The target is 5-hydroxyisourate hydrolase from Pseudomonadota.

Target sequence: MAVVTSHALNSVDGSHADGIAVRLTRLGSERLPLFATRTDASGRVSEGVDIREADAASVYQLVFDTAPYWADRIGSRPDIGFIEQIVLRFQMPDPAGTYHMPVILSPNGYSVWLSG

Starting antibody Fv, numbered sequentially along each chain (H: marks heavy-chain residues, L: marks light-chain residues, and target residues have no prefix): VH: QVQLVQSGAEVKKPGASVKVSCKASGYTFTFTEFEWVRQAPRQGLEWMGEIFPFVGLVRLNQKFKDRVTMTRDTSTSTVYMELSSLRSEDTAVYYCARKIFGKPDNYWGQGTLVTVSS VL: DIVMTQTPLSLSVTPGQPASISCRSSQSLQGSKGIYRLYWYLHKPGQPPQLLIYENSNRFSGVPDRFSGSGSGTDFTLKISRVEAEDVGVYYCMQDYSNTYTFGGGTKVEIK

In silico complex, binder last:
Amino acid sequence: MAVVTSHALNSVDGSHADGIAVRLTRLGSERLPLFATRTDASGRVSEGVDIREADAASVYQLVFDTAPYWADRIGSRPDIGFIEQIVLRFQMPDPAGTYHMPVILSPNGYSVWLSG
Amino acid sequence: QVQLVQSGAEVKKPGASVKVSCKASGYTFTFTEFEWVRQAPRQGLEWMGEIFPFVGLVRLNQKFKDRVTMTRDTSTSTVYMELSSLRSEDTAVYYCARKIFGKPDNYWGQGTLVTVSS
Amino acid sequence: DIVMTQTPLSLSVTPGQPASISCRSSQSLQGSKGIYRLYWYLHKPGQPPQLLIYENSNRFSGVPDRFSGSGSGTDFTLKISRVEAEDVGVYYCMQDYSNTYTFGGGTKVEIK
Repeated sequence: MAVVTSHALNSVDGSHADGIAVRLTRLGSERLPLFATRTDASGRVSEGVDIREADAASVYQLVFDTAPYWADRIGSRPDIGFIEQIVLRFQMPDPAGTYHMPVILSPNGYSVWLSG
Repeated sequence: QVQLVQSGAEVKKPGASVKVSCKASGYTFTFTEFEWVRQAPRQGLEWMGEIFPFVGLVRLNQKFKDRVTMTRDTSTSTVYMELSSLRSEDTAVYYCARKIFGKPDNYWGQGTLVTVSS
Repeated sequence: DIVMTQTPLSLSVTPGQPASISCRSSQSLQGSKGIYRLYWYLHKPGQPPQLLIYENSNRFSGVPDRFSGSGSGTDFTLKISRVEAEDVGVYYCMQDYSNTYTFGGGTKVEIK
């Protein structure tokens, strides 16, 4: 099983960013949903996925729905709004690998990388 | 080989500042985060905070919020912890440690003794 | 902050005998998928701390299999099935569940 993990952190106050909807899809000729979850109270996600029969070159898309998190904390800003989503596209060539993608977010910007 | 090398021991007077460095080598510096942990004589371990060098984000233990600054220099693959307004209770060994979320990791610097005496 | 309470404060153990160290957190450390945000470190004299157990029950690479972690909710245990001379030091539990990471007070293990 491959394992996809993340840790979402609020860049404004350094707190764990909990309750963010997160979903993984394998892209290709047909799009295959693999999981849908939320960051937990410690701002974290950990999901196992069975990709042993997938092409090693398959591209996956991880999506964080971040706008509701900010709306709950600071409300709407009529001038500029919020970034709605963070979208990552990456490969998982090792079907037994761990793929960690930390996310640091603010209302109008973010940083994300593949850790390792 | 991954290695964290810290700056040497320091002796400071109360009210001064100290800046401890931690130079990383053997991997891509910005791919991991760093923790700072200290231990005073006959005391337990205490988490001071962490830095994410890719973006420069710092998270601090609230106990140190007003006295600690953490920075990095990506050109030298070095993280820094500066503690100001030193008191005698700040006498401790200060450690940096690498952390990789999603994977267990166990690379620590050798420790830096800071002695605060009048 | 989450308070981490370790017992006992010290252990004096005959070589080859088991040892057990308790850690209690002031709130649940359970994350998603039942993953506990709890770690065990050994701090030997003259060395930096070293990771023994991550996420409650997983041994770090190179850690002897005489070390095991268990527990749930707020109550966690590190066991050493047969204590050896090299196991001397202070053992700490640590949590990374809350925004401020905290360690237990430590348990000193000695050989008698």

All structures and binding effects described here come from computation, not from measurement.

What happens to affinity when the binder carries tryptophan in place of L:Tyr101?

Prediction: Affinity falls sharply. In the starting design, which serves as the baseline, this CDR-L3 tyrosine only grazes the target's His7, His16 and Arg44. The mutant cannot be placed reliably on the target. The larger indole ring may not fit, though such light contacts do not explain the size of the loss.

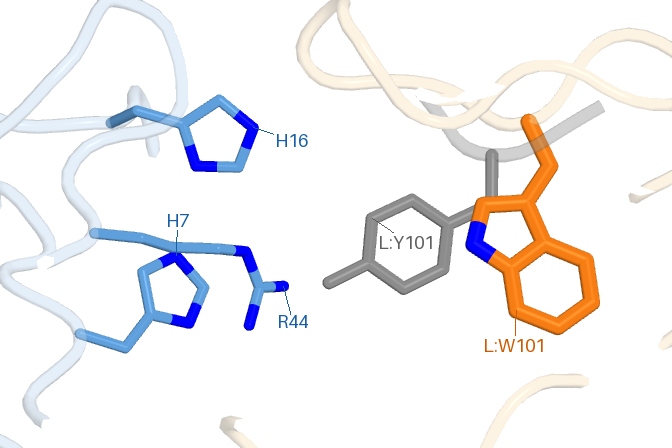
Tryptophan in place of L:Tyr101 near His7, His16 and Arg44, with the old side chain gray, the new one orange and target residues blue. The close-ups each come from a single predicted structure, whose polar contacts are dashed; the text follows the consensus of the predictions, so the two can differ.

With asparagine in place of H:Phe31 and serine in place of L:Asn99, is the binder stronger, weaker or unchanged?

Prediction: Weaker. In the baseline, H:Phe31 rests against Gly116 and hydrogen-bonds to Ser115 through its backbone, while L:Asn99 lies against Ser15 and bonds to the backbone of His16. Both replacements are smaller and may fall short of these partners, but the mutant's position is uncertain.

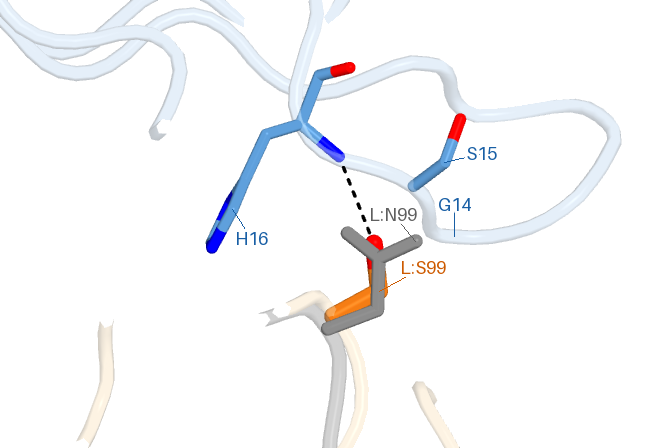
Serine in place of L:Asn99, with the target's Gly14, Ser15 and His16.

Is binding preserved with lysine in place of H:Phe54 and isoleucine in place of L:Ser32?

Prediction: No, it is greatly reduced. H:Phe54 normally leans on Trp113, and L:Ser32 hydrogen-bonds to Asp40 through both backbone and side chain. Lysine trades an aromatic ring for a charge, and isoleucine has no hydroxyl to offer the carboxylate. Either could explain why no dependable complex emerges.

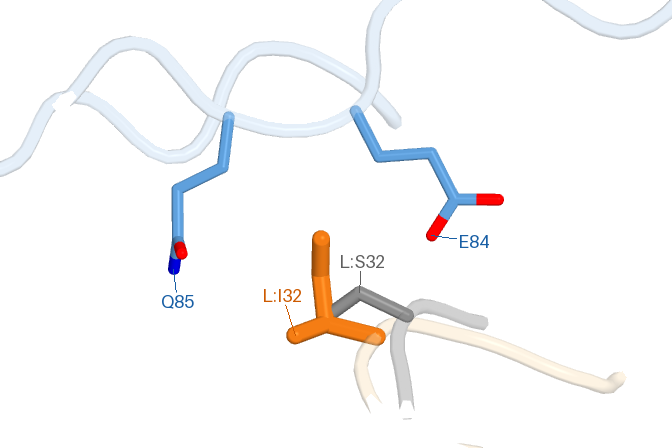
Isoleucine in place of L:Ser32, with the target's Glu84 and Gln85 and the baseline laid onto the mutant's pose.

What is the binding outcome of asparagine in place of H:Arg59 and threonine in place of L:Ser98?

Prediction: A large reduction. The CDR-H2 arginine stretches along Leu9 and Gly14 and hydrogen-bonds to the Gly14 backbone, a reach asparagine probably lacks. L:Ser98 bonds to His16 through its backbone, which threonine could in principle still do. With no settled arrangement for the mutant, its contacts are unknown.

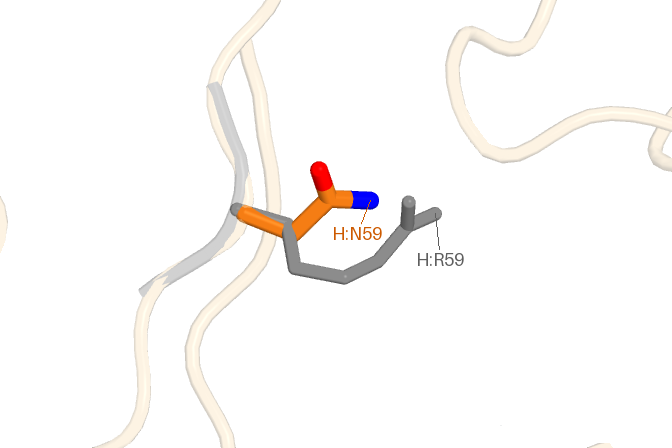
Asparagine in place of H:Arg59, with the baseline superimposed on the mutant and no target residue drawn.

Would a mutant with tyrosine in place of L:Gly31 and lysine in place of L:Asp96 outcompete the baseline?

Prediction: No, it would plausibly lose by a wide margin. L:Asp96 forms a salt bridge with Arg44, so lysine would turn an attraction into a repulsion. Tyrosine also adds bulk where L:Gly31 just brushes Asp40. The charge reversal is a natural suspect, but it is not tested alone, and the mutant has no clear placement.

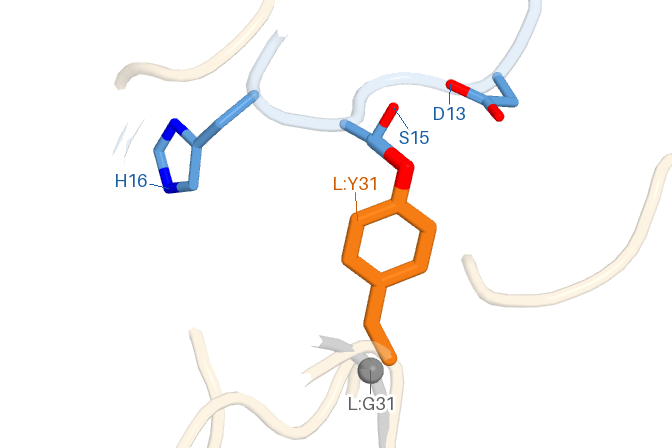
Tyrosine in place of L:Gly31, with the target's Asp13, Ser15 and His16 and the baseline laid onto the mutant's pose.

How does affinity respond to glutamine in place of H:Arg59 and threonine in place of H:Gly102?

Prediction: It falls steeply. Glutamine is shorter than arginine and uncharged, so it may not sustain the contacts with Leu9 and Gly14. H:Gly102 only skims Thr5, Thr98 and His100, but a branched residue could alter the shape of CDR-H3. The modelled complex is too uncertain to check either idea.

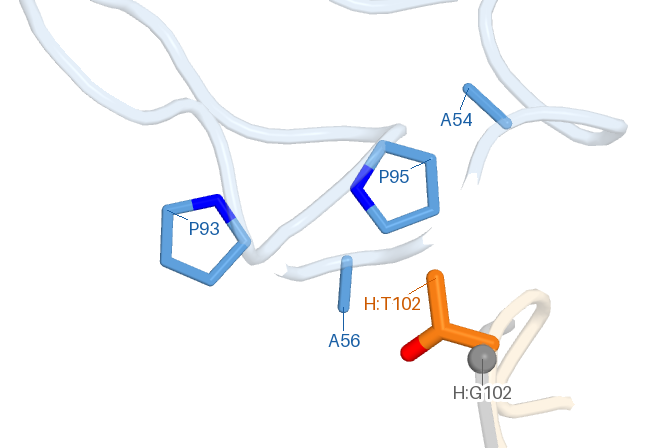
Threonine in place of H:Gly102, with the target's Ala54, Ala56, Pro93 and Pro95 and the baseline superimposed on the mutant.

Where does a mutant with glutamine in place of H:Phe31 and tryptophan in place of L:Ser32 belong: stronger binder, weaker binder or no change?

Prediction: Much weaker binder. Glutamine removes the aromatic ring beside Gly116, and tryptophan puts a bulky ring where a small hydroxyl bonds to Asp40. No trustworthy binding mode appears, perhaps because the first CDR of each chain is disturbed at once.

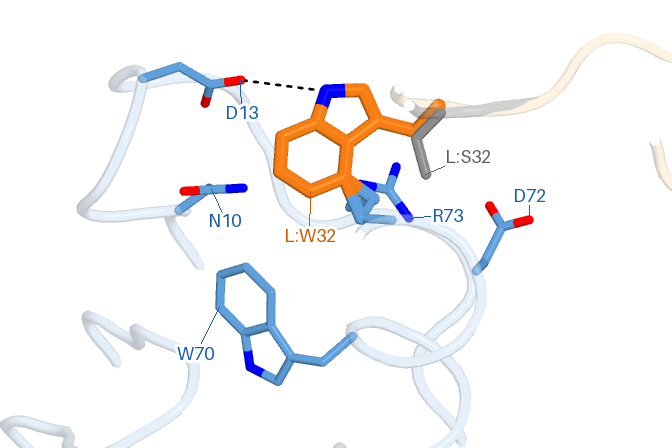
Tryptophan in place of L:Ser32, with the target's Asn10, Asp13, Trp70, Asp72 and Arg73 and the baseline laid onto the mutant's pose.

Does binding survive isoleucine in place of L:Lys33 and phenylalanine in place of L:Tyr101?

Prediction: It is much reduced. L:Lys33 lies against Glu47 and forms a salt bridge with it, which isoleucine cannot do. Phenylalanine keeps the ring of L:Tyr101 but drops its hydroxyl. The mutant's orientation is unresolved, and the loss of either polar group could be responsible.

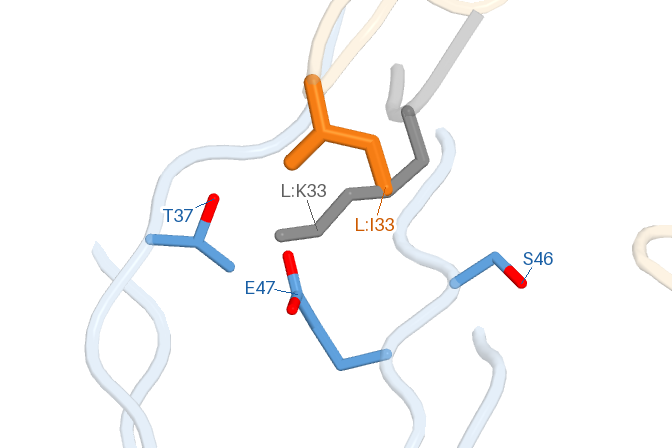
Isoleucine in place of L:Lys33, with the target's Thr37, Ser46 and Glu47.

What does isoleucine in place of H:Arg59 do to binding on its own?

Prediction: It brings a large reduction. Isoleucine is hydrophobic enough to suit Leu9, but its side chain cannot hydrogen-bond to the Gly14 backbone, and the mutant finds no convincing fit. This single replacement suggests that the arginine's length, its charged tip or both are needed.

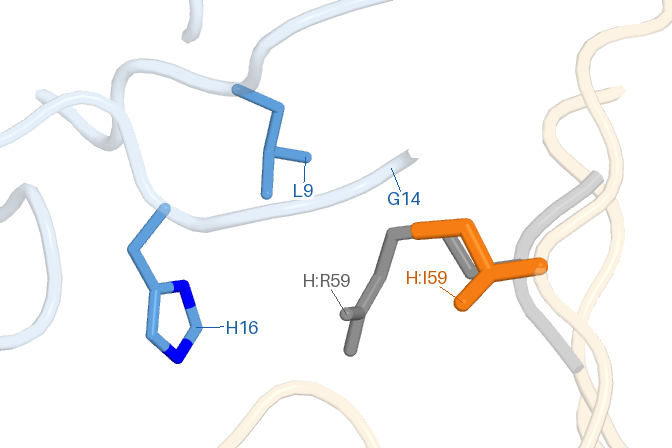
Isoleucine in place of H:Arg59, with the target's Leu9, Gly14 and His16.

Would a mutant with methionine in place of H:Leu57 outcompete the baseline?

Prediction: Yes, plausibly it would. Leucine and methionine both sit against Ser11 and Ile104, so the contacts alone do not explain the gain. The unbranched, more flexible methionine may settle more comfortably on this surface. H:Met57 is carried forward into the new baseline.

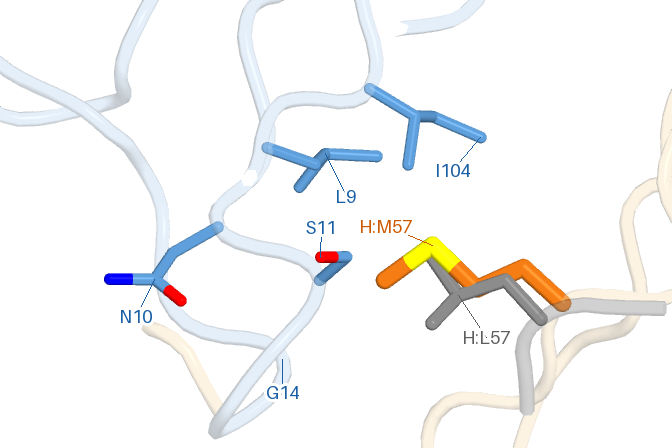
Methionine in place of H:Leu57, with the target's Leu9, Asn10, Ser11, Gly14 and Ile104.

What happens to affinity with serine in place of H:Phe52?

Prediction: Affinity drops sharply. This CDR-H2 ring covers a hydrophobic patch formed by Leu9, Ile104 and Trp113. A small polar serine probably leaves much of that patch bare, and the mutant cannot be positioned with any assurance. The baseline keeps its phenylalanine.

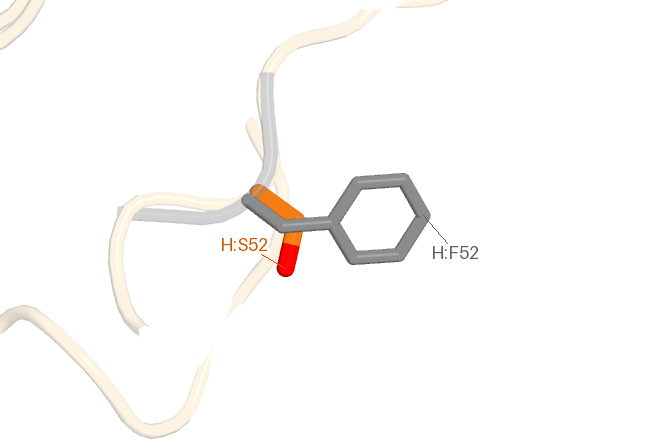
Serine in place of H:Phe52, with the baseline superimposed on the mutant and no target residue drawn.

Is the binder stronger, weaker or unchanged with leucine in place of L:Tyr97 and arginine in place of L:Ser98?

Prediction: Far weaker. Both baseline residues hydrogen-bond to His16 through their backbones, and the tyrosine also touches Ala41. Backbone bonds depend on loop shape, which losing a ring or adding a long charged side chain could upset. This remains an inference, since the mutant yields no reliable complex.

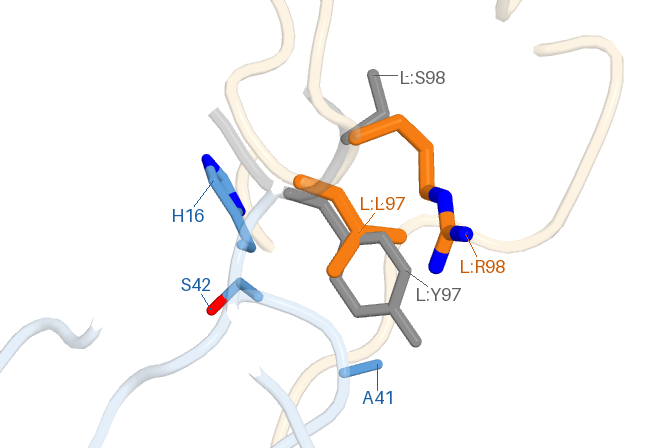
Leucine in place of L:Tyr97 and arginine in place of L:Ser98, with the target's His16, Ala41 and Ser42.

Is binding preserved with tyrosine in place of H:Met57 and valine in place of L:Asn99?

Prediction: No, it is reduced. Tyrosine keeps the contacts with Ser11 and Ile104 and adds a hydrogen bond to the Asn10 backbone. Valine rests against Ser15 and His16 but gives up the asparagine's bond to the His16 backbone.

Elsewhere, H:Val55 meets Ser111 and the H:Phe101 backbone bonds to His100, while H:Arg59 loses its bond to Gly14 and L:Tyr97 leaves Ala41. The losses along Gly14 to His16 may outweigh the gains. Neither replacement is kept.

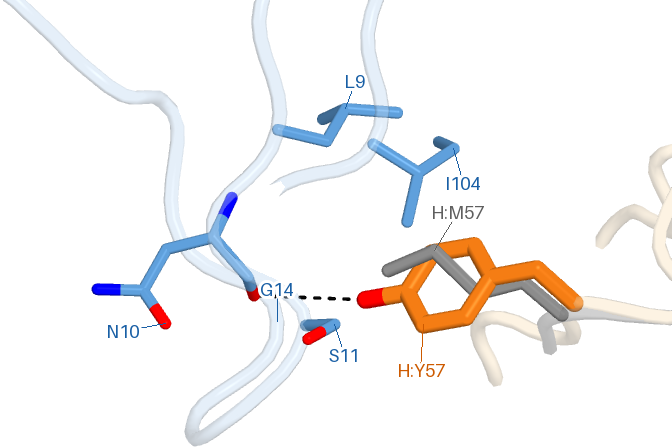
Tyrosine in place of H:Met57, with the target's Leu9, Asn10, Ser11, Gly14 and Ile104.

What is the binding outcome of serine in place of H:Ile100 and phenylalanine in place of L:Tyr97?

Prediction: A large improvement. Where isoleucine simply presses against Gly116, serine hydrogen-bonds to its backbone, a sensible match for a target residue with no side chain. Phenylalanine retains the backbone bond to His16 and now touches Ser42 as well as Ala41, so the tyrosine hydroxyl appears dispensable.

The neighbours adjust too. H:Phe31 gains a backbone-to-backbone bond with Gly116, H:Met57 reaches Leu9, and H:Phe101 trades Pro102 for Thr98, while H:Phe52 leaves Ile104 and H:Lys103 leaves Thr98. Neither replacement can be credited alone, and both join the baseline.

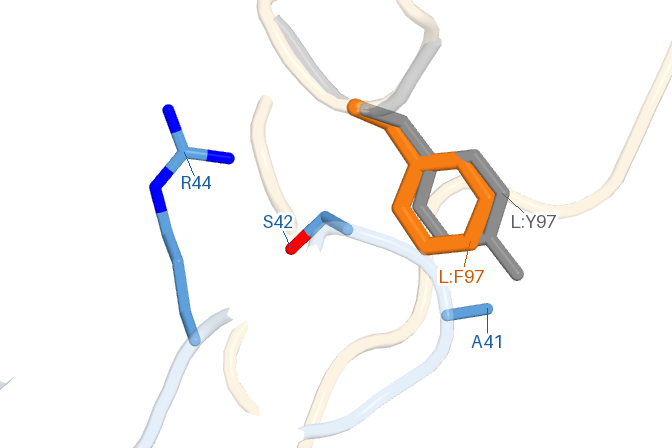
Phenylalanine in place of L:Tyr97, with the target's Ala41, Ser42 and Arg44.

Would aspartate in place of H:Lys99 and proline in place of L:Ser32 let the mutant outcompete this baseline?

Prediction: No, it would plausibly lose heavily. H:Lys99 sits close to the like-charged Arg44, so an acid might seem a better partner, yet aspartate makes no consistent contact with the target. Proline touches Asp40, Arg44, Val45 and Ser46, but it has neither a backbone NH nor a hydroxyl, and the hydrogen bonds to Asp40 disappear.

H:Phe31 and H:Phe101 also lose their backbone bonds with Gly116, and H:Phe101 leaves Thr98. The wider contact apparently fails to make up for these losses.

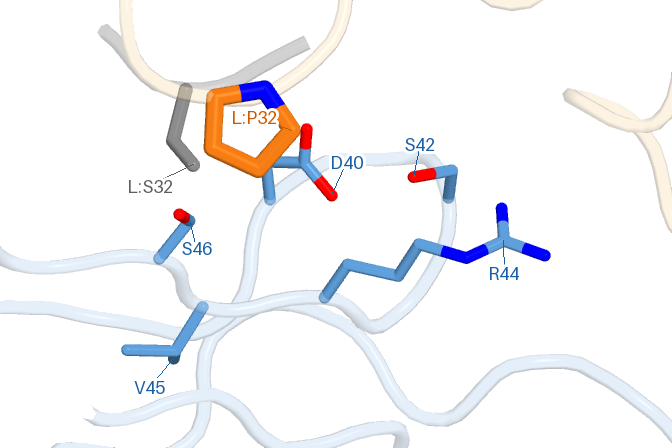
Proline in place of L:Ser32, with the target's Asp40, Ser42, Arg44, Val45 and Ser46.

What happens to affinity with serine in place of H:Arg59?

Prediction: Affinity falls a long way. Serine can donate a hydrogen bond, but it is probably too short to lie along Leu9 and reach the Gly14 backbone as arginine does. As with the asparagine, glutamine and isoleucine mutants here, no well-defined complex results, and the arginine stays.

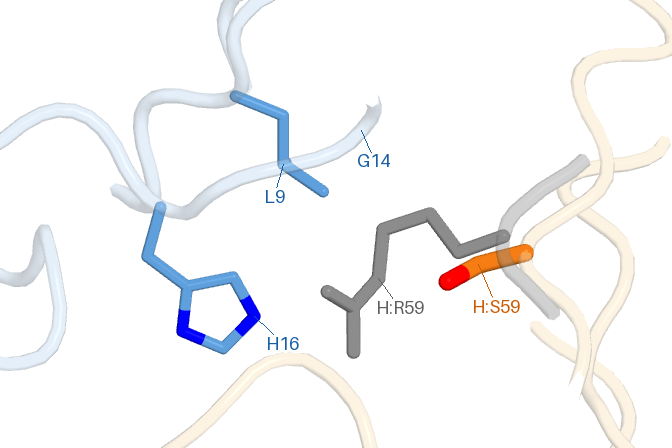
Serine in place of H:Arg59, with the target's Leu9, Gly14 and His16.

The best design overall has methionine in place of H:Leu57, serine in place of H:Ile100 and phenylalanine in place of L:Tyr97. It is predicted to bind far better than the starting design, and its interface is modelled with moderate confidence.

Final sequence: VH: QVQLVQSGAEVKKPGASVKVSCKASGYTFTFTEFEWVRQAPRQGLEWMGEIFPFVGMVRLNQKFKDRVTMTRDTSTSTVYMELSSLRSEDTAVYYCARKSFGKPDNYWGQGTLVTVSS VL: DIVMTQTPLSLSVTPGQPASISCRSSQSLQGSKGIYRLYWYLHKPGQPPQLLIYENSNRFSGVPDRFSGSGSGTDFTLKISRVEAEDVGVYYCMQDFSNTYTFGGGTKVEIK

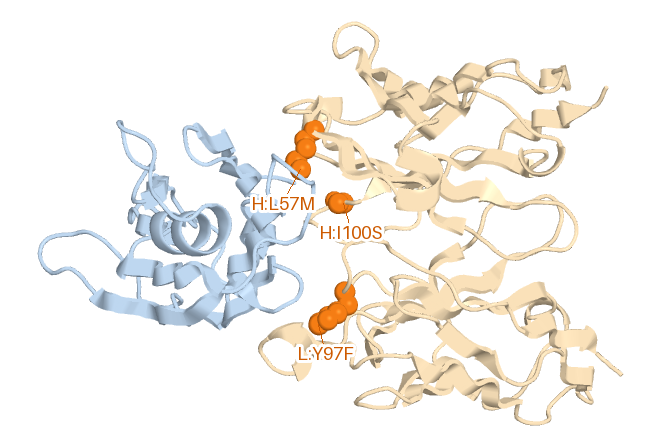
The whole final complex, with the target pale blue, the binder pale orange and the side chains that differ from the start as orange spheres.

On the heavy chain, the predictions favor hydrophobic cover for Leu9, Ile104 and Trp113, supplied by the rings of H:Phe52 and H:Phe54, by H:Val55 and by a flexible H:Met57. Beside them, they favor the long H:Arg59 bonding to the Gly14 backbone. Around Ser115 and Gly116, the preferred arrangement uses backbone hydrogen bonds from H:Phe31 and H:Phe101 and a small hydroxyl side chain at H:Ser100, whose benefit is seen only together with L:Phe97.

On the light chain, they favor matched polar partners: L:Ser32 for Asp40, a positive L:Lys33 for Glu47, and a negative L:Asp96 for Arg44, to which L:Tyr101 also hydrogen-bonds in the final design. L:Phe97 lies against Ala41 and Ser42, while its backbone, that of L:Ser98 and the side chain of L:Asn99 hold His16. Most of these preferences rest on paired replacements and are correspondingly less certain.

The clearest things to avoid, according to the predictions, are shortening H:Arg59, making H:Phe52 small and polar, and enlarging L:Tyr101 to tryptophan. The paired mutants also argue against breaking the salt bridges or exchanging the hydrogen bonds to Asp40 and His16 for nonpolar contact.